# Designing a nanobody against very short patch repair endonuclease

The target is bacterial very short patch repair endonuclease: MSRIRSHGNKETEMRLIALFRNAGISGWRRHQALIGKPDFTFRLAHIVVFVDGCFWHACPRCFKPPKTNRTYWRAKIARNIQRDRKVTQALRKAGWRVVRIWSHQLAKPAAVVARLRKAMQS

The starting nanobody, numbered sequentially along its chain, is: QVQLVESGGGLVQTGGSLRLSCAASGRNVSDKTYGWFRQAPGKEREFVSSINWSFDETFYANSVKGRFTISRDNAKNTVYLQMNSLKAEDTAVYYCAAGDEDIRYPGFPEAYEYWGQGTQVTVSS

Structure prediction before any mutation:
Amino acid sequence: MSRIRSHGNKETEMRLIALFRNAGISGWRRHQALIGKPDFTFRLAHIVVFVDGCFWHACPRCFKPPKTNRTYWRAKIARNIQRDRKVTQALRKAGWRVVRIWSHQLAKPAAVVARLRKAMQS
Amino acid sequence: QVQLVESGGGLVQTGGSLRLSCAASGRNVSDKTYGWFRQAPGKEREFVSSINWSFDETFYANSVKGRFTISRDNAKNTVYLQMNSLKAEDTAVYYCAAGDEDIRYPGFPEAYEYWGQGTQVTVSS
């Protein structure tokens, strides 16, 4: 449990806030006390958003694990997958829709907005 | 809740081409990340390619980059794997897989919830 959310997440969160403002997306609050400690919560739409720094979370686009420690990194990633699945399942059972965004994906703001608006319609 | 059916496998000579199809049916099939995996006899299932719908993001194993192309047809709920310049080492059963649209680690089979039954690809010299 040493790194659920890493350093530098503040900058990525501010980028997403700017994206919300530019797209007219309102109704969100930051860092609500929910399972998994989501970065943003839309209480009326019942949506939670996790935004992750690509470096600290081993993003598949931005991160290449060291070749000499392949067993270690595979086990670490497998544990992260299981944790994310458990958190997502728990949030969904509590009535939340879950959206997860890598920081590099913020370079495509229209795609992020479309993802969020689709989740709001579901 | 999602069913995946692969097709398009077969026998092909080295340097040839095949196109695999993965037809998805069930609920929320358009809100998924789709992946192709393959398993040769005596080997573990390995990642080939994946496609993420929201961000038009594709990923490829190094062994197939430049030769294989993943794509999809939204109207048909079908994912394709165009395989060109085939090599003997591409011989395997190819599996289509689907997971949540925001899947974090598309190269890992553990991230996918639904799997097809597989289609055989055999590349002969």

All structures and binding effects here are computed predictions, with no experimental measurements behind them.

## CDR3 and the CDR1 edge

What does leucine in place of the binder's Tyr105 do? Predicted binding is far weaker. This CDR3 tyrosine rests against the target's Ala58, Ile77, Asn80 and Ile81, and hydrogen-bonds to Asn80 and the His57 backbone. With leucine, the model cannot place the binder reliably, suggesting that this surface needs a broad ring.

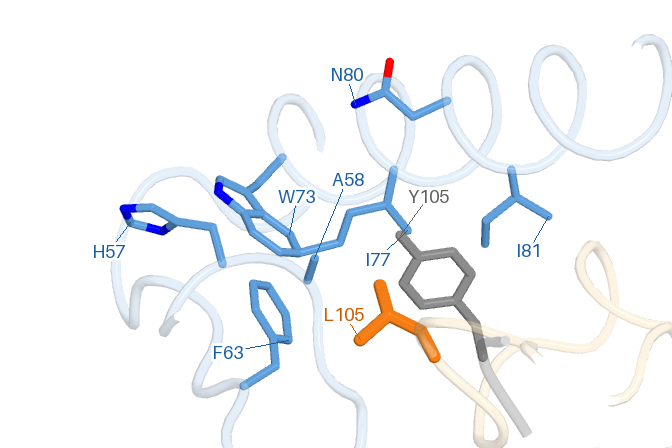
Leucine in place of Tyr105 near the target's Ala58, Ile77 and Ile81, with the old side chain gray, the new one orange and target residues blue. In every panel, a dashed line is a polar contact in that particular model; the discussion ignores those that don't recur across predictions.

How does serine in place of Tyr112 fare? It ranks lower than the baseline, still the starting design. The tyrosine only grazes the target's Arg85, and serine makes no lasting contact. Other contacts shift, including a new salt bridge from the binder's Asp102 to the target's Arg92, so tyrosine may matter indirectly by supporting CDR3.

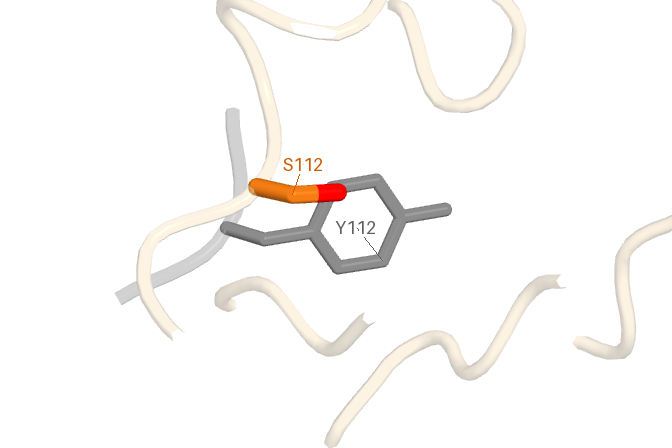
Serine in place of Tyr112, with no target residue close enough to draw.

What about tryptophan in place of Ser30, in CDR1? The calculation disfavors it. Serine brushes the target's Lys118, while the much larger tryptophan finds no stable partner. The binder's distant Phe108 also loses contact with the target's Ile81, though the connection is unclear.

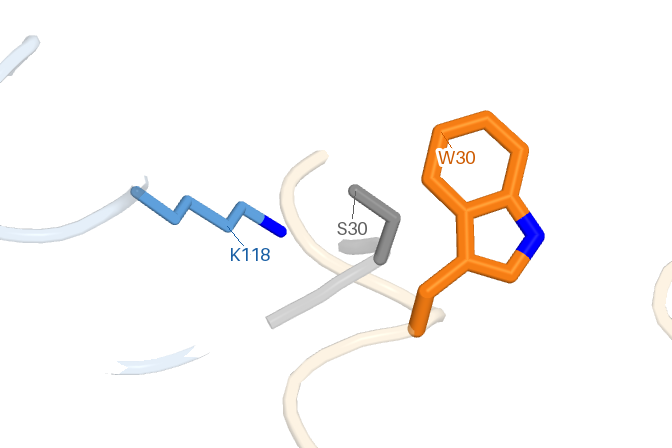
Tryptophan in place of Ser30, beside the target's Lys118.

What happens with valine in place of Asp100 and proline in place of Tyr105? The design ranks far lower, and its placement is uncertain. Valine cannot form the aspartate's salt bridge to the target's Arg92, while proline removes the aromatic ring and constrains the backbone. Either could be responsible.

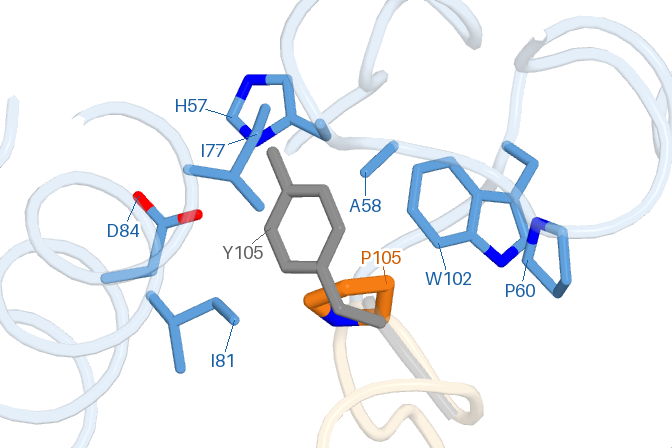
Proline in place of Tyr105, with the target's His57, Ala58, Ile77 and Ile81.

How do asparagine in place of Asp31, glutamate in place of Asp102 and threonine in place of Tyr105 do together? Predicted binding is weaker, with no dependable binding geometry. In the baseline, these aspartates pair with the target's Lys118 and Arg115, respectively. Losing the ring at 105 is again a suspect, but the trial cannot separate the substitutions.

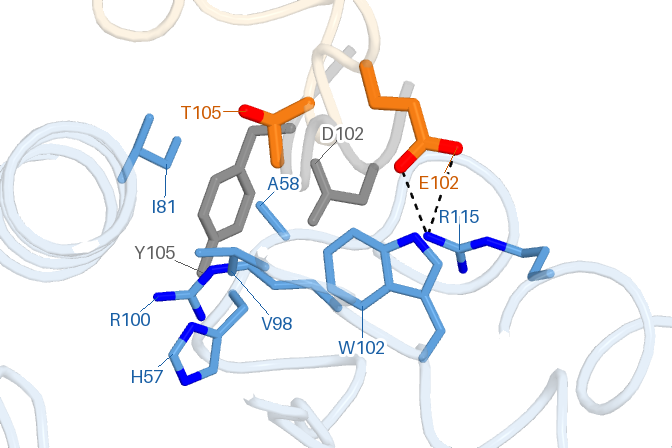
Threonine in place of Tyr105 and glutamate in place of Asp102, with the target's Ala58, Ile81, Arg100 and Arg115.

## Around the target's Arg115

What comes of arginine in place of Glu101 and asparagine in place of Asp102? The pair is favored by the calculation and becomes the baseline. Both acids had salt bridges to the target's Arg115, which Arg101 hardly touches. Asn102 hydrogen-bonds to Arg115 and the target's Val98 backbone, while the binder's Phe55 settles against Arg115 and its Asp31 lets go of Lys118. An amide, able to donate and accept hydrogen bonds, may suit this strand edge, though neither substitution is tested alone.

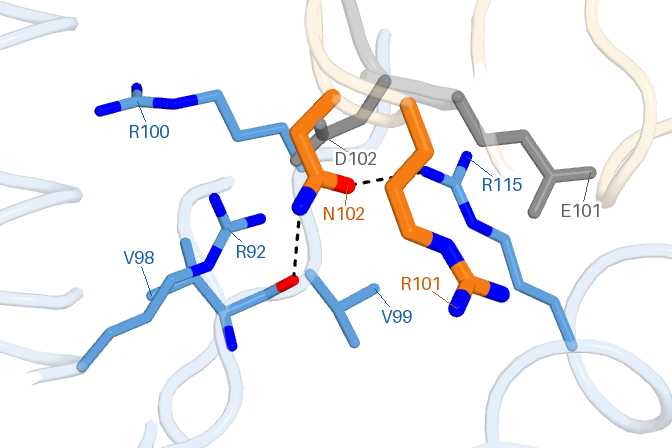
Asparagine in place of Asp102 and arginine in place of Glu101, with the target's Arg92, Val98, Arg100 and Arg115.

Back in CDR1, what does histidine in place of Ser30 change? The design is far less likely to bind, by the model. Neither residue holds a contact with the target, so the contacts leave this drop unexplained.

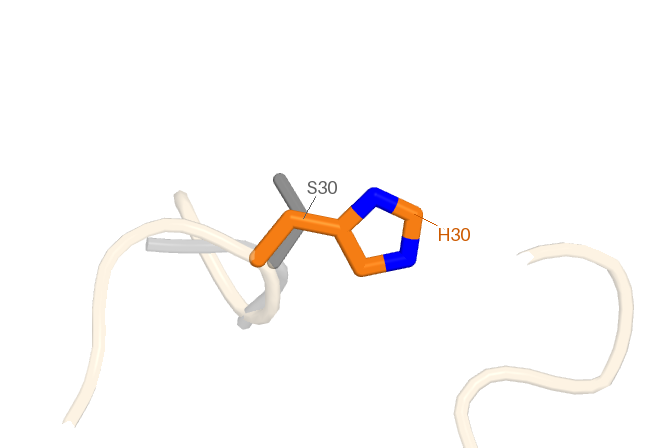
Histidine in place of Ser30, with the old binder laid onto the new pose and no target residue close enough to draw.

And aspartate in place of Ser54, in CDR2? Predicted binding is stronger, and the substitution joins the baseline. Serine only skims the target's Arg115, whereas aspartate lies against it and forms a salt bridge. This likely helps by restoring a negative partner to an arginine that had lost its CDR3 acids. The binder's Asn102 also gains a backbone hydrogen bond to the target's Arg100.

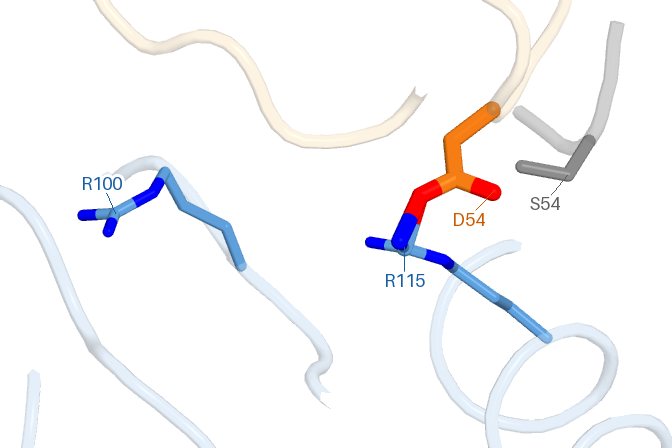
Aspartate in place of Ser54, with the target's Arg100 and Arg115.

What follows from tryptophan in place of Glu57, aspartate in place of Asn102 and leucine in place of Arg104? The combination ranks far lower. Asp102 pairs with the target's Arg92 and Arg115, but Trp57 gives up glutamate's bonds to the target's Arg61, His104 and Gln105. Leu104 cannot keep arginine's salt bridges to the target's Asp52 and Asp84. The new contacts apparently fail to repay these polar losses.

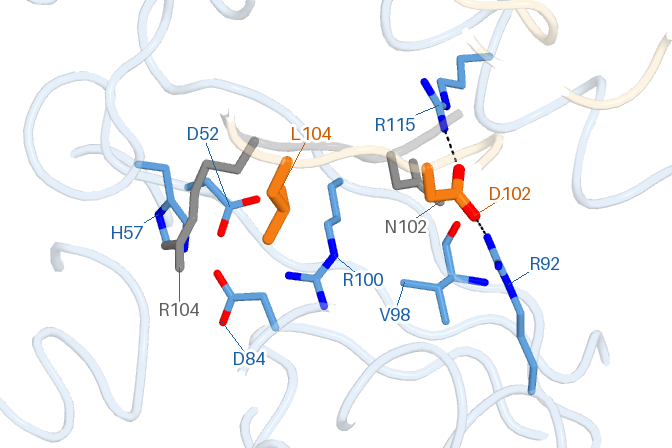
Leucine in place of Arg104 and aspartate in place of Asn102, with the target's Asp52, Asp84, Arg92 and Arg115.

## CDR2 and the middle of CDR3

How does the model judge aspartate in place of Asn52, phenylalanine in place of Tyr105 and arginine in place of Gly107? It ranks the design higher, and all three enter the baseline. The binder's Asp52 turns a marginal position into another salt bridge to the target's Arg115. Phe105 keeps a ring against the target's Ala58, Ile77 and Ile81, exchanging Asn80 for Trp102. Where glycine had no partner, Arg107 lies along the target's Pro60 and Phe63 and hydrogen-bonds to the Pro60 backbone. Any of these could outweigh the salt bridge lost between the binder's Glu57 and the target's Arg61.

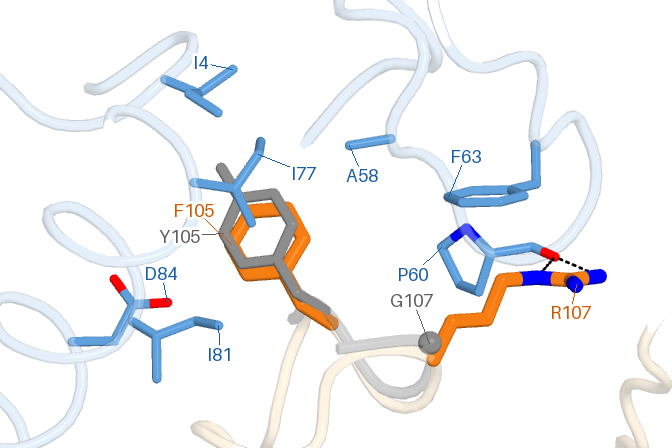
Phenylalanine in place of Tyr105 and arginine in place of Gly107, with the target's Ala58, Pro60, Phe63, Ile77 and Ile81.

What if the binder has serine in place of Asp52 and leucine in place of Phe108? Predicted binding becomes much weaker. Serine drops the salt bridge to the target's Arg115. Leucine retains the target's Phe63 and Ile77 and reaches Pro65, but loses Trp73, Arg74 and Ile81. Both the missing charge and the reduced coverage of this helix are plausible causes.

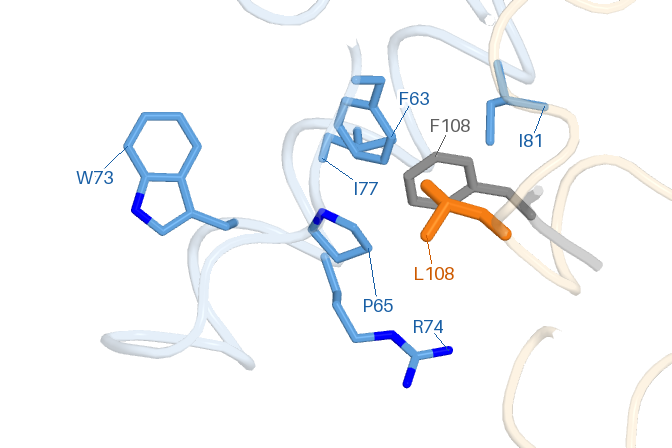
Leucine in place of Phe108, with the target's Phe63, Trp73, Arg74, Ile77 and Ile81.

What is the effect of methionine in place of Arg107? It is disfavored by the calculation. Methionine still lies against the target's Pro60 and Phe63 and adds Ala58 and Cys59, but the backbone hydrogen bond disappears. Arginine's polar tip therefore seems to supply something that a greasy chain cannot.

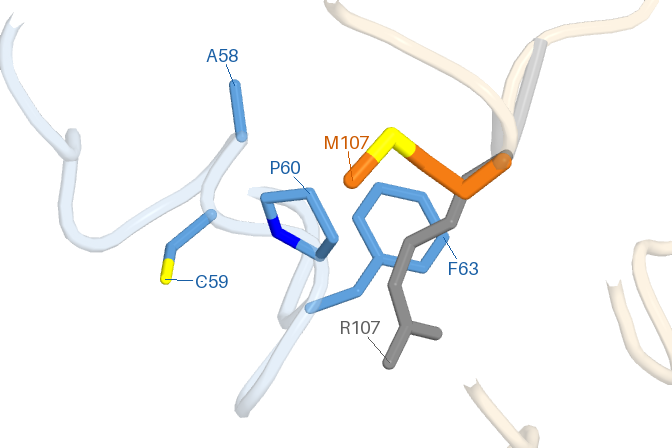
Methionine in place of Arg107, with the target's Ala58, Cys59, Pro60 and Phe63.

How does serine in place of Arg104 compare? It ranks far below the baseline. Despite the target's positive Arg3 and Arg100 nearby, the binder's arginine forms salt bridges with the target's Asp52 and Asp84 and leans on Trp102. Serine keeps only its contact with Asp84, now a hydrogen bond, and probably lacks both the reach and the charge for this site.

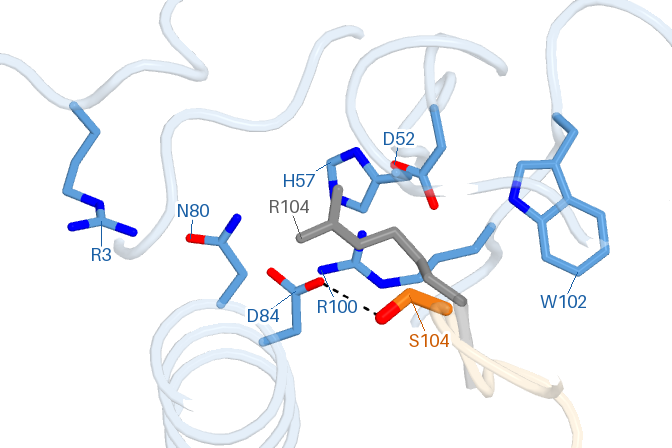
Serine in place of Arg104, with the target's Asp52, Asp84, Arg100 and Trp102.

## The CDR1 edge and CDR3, revisited

What does histidine in place of Ser30 do on the current baseline? Predicted binding is essentially unchanged, and serine stays. Again neither residue engages the target. The contrast with the earlier drop is unexplained by the contacts, and cautions against carrying a result from one background to another.

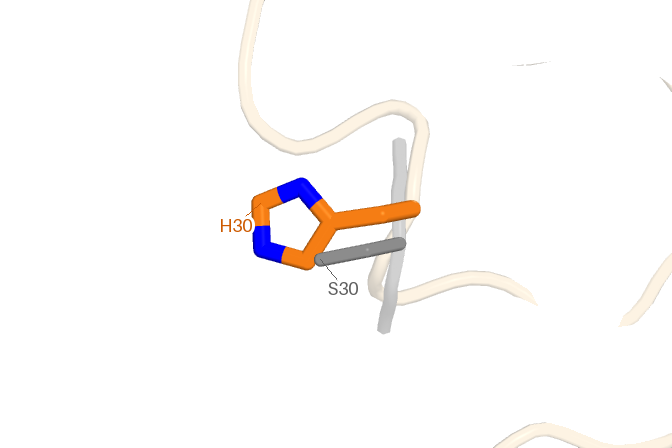
Histidine in place of Ser30, with no target residue near enough to show.

What about glutamate in place of Arg104? The design is much less likely to bind, by the model, which finds no convincing fit. Glutamate might seem to suit the target's Arg3 and Arg100, but it would also face the target's Asp52 and Asp84. Those acids appear to set the charge preference.

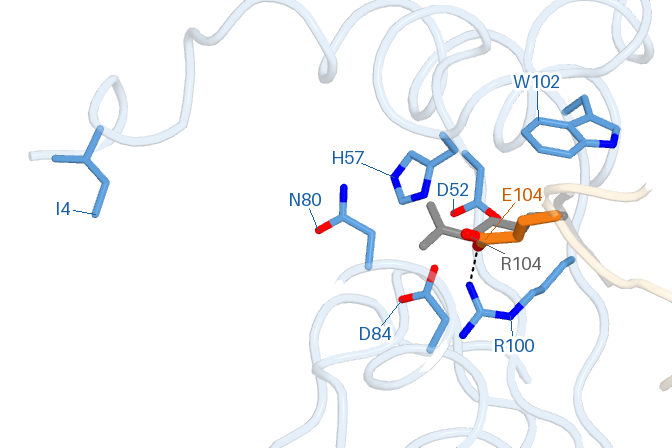
Glutamate in place of Arg104, with the target's Asp52, Asp84 and Arg100.

How does leucine in place of Ala111 turn out? The calculation strongly disfavors it and yields no trustworthy arrangement. Alanine's methyl group sits against the target's Ile81, so a larger branched side chain may crowd that helix.

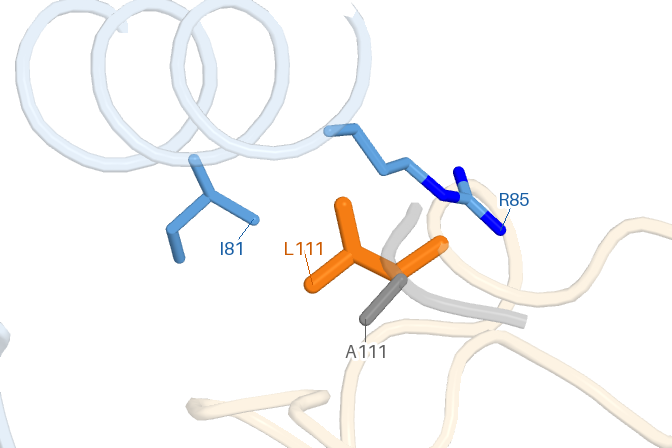
Leucine in place of Ala111, with the target's Ile81 and Arg85.

And glutamine in place of Arg104? Predicted binding is far weaker, and the binder's position is uncertain. Glutamine is long and polar, but cannot form salt bridges with the target's Asp52 and Asp84. Together with leucine, serine and glutamate, it points to a need for positive charge here.

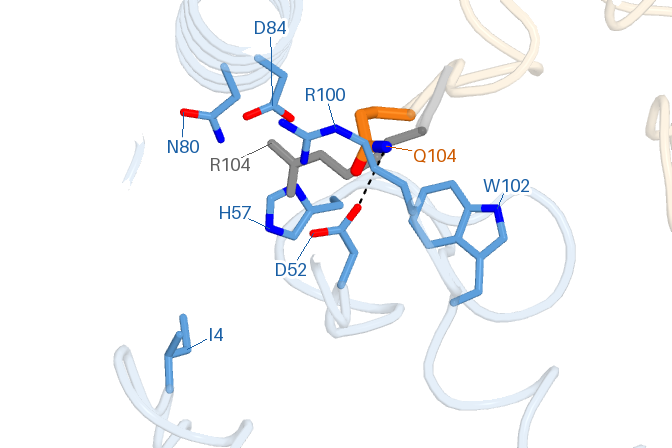
Glutamine in place of Arg104, with the target's Asp52, Asp84 and Trp102.

## The whole interface

The best design carries Asp52, Asp54, Arg101, Asn102, Phe105 and Arg107. It ranks far higher than the start, and its modelled interface is confident.

Its sequence is: QVQLVESGGGLVQTGGSLRLSCAASGRNVSDKTYGWFRQAPGKEREFVSSIDWDFDETFYANSVKGRFTISRDNAKNTVYLQMNSLKAEDTAVYYCAAGDRNIRFPRFPEAYEYWGQGTQVTVSS

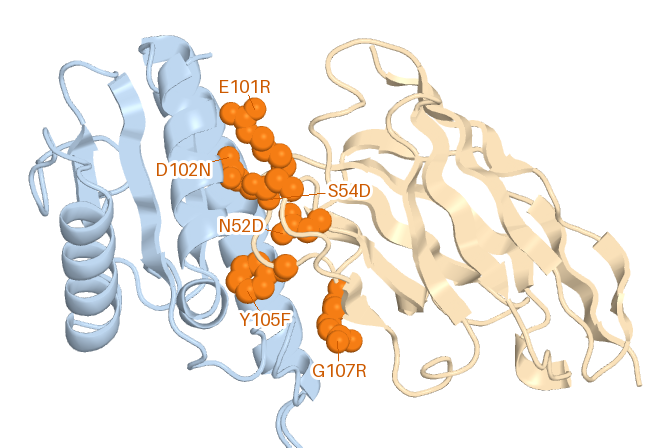
The whole final complex, with the target pale blue, the binder pale orange and side chains that differ from the start as orange spheres.

In CDR3, the predictions favor arginine at 104 for the target's Asp52 and Asp84, and aromatic rings at 105 and 108 over the target's Ile77 and Ile81. They also favor arginine at 107 for the target's Pro60 backbone and a small residue at 111. Asparagine at 102 fits the target's strand at Val98 and Arg100, although its separate benefit is untested.

In CDR2, they favor aspartate at 54, and probably at 52, facing the target's Arg115, with Phe55 alongside. The binder's Asp100, Glu110 and Glu113 meet the target's Arg92, Arg74 and Arg85, respectively.

The calculations argue against removing the charge at 104, giving up either ring, enlarging Ala111 or trimming Tyr112 to serine. Added bulk at 30 brings no predicted gain.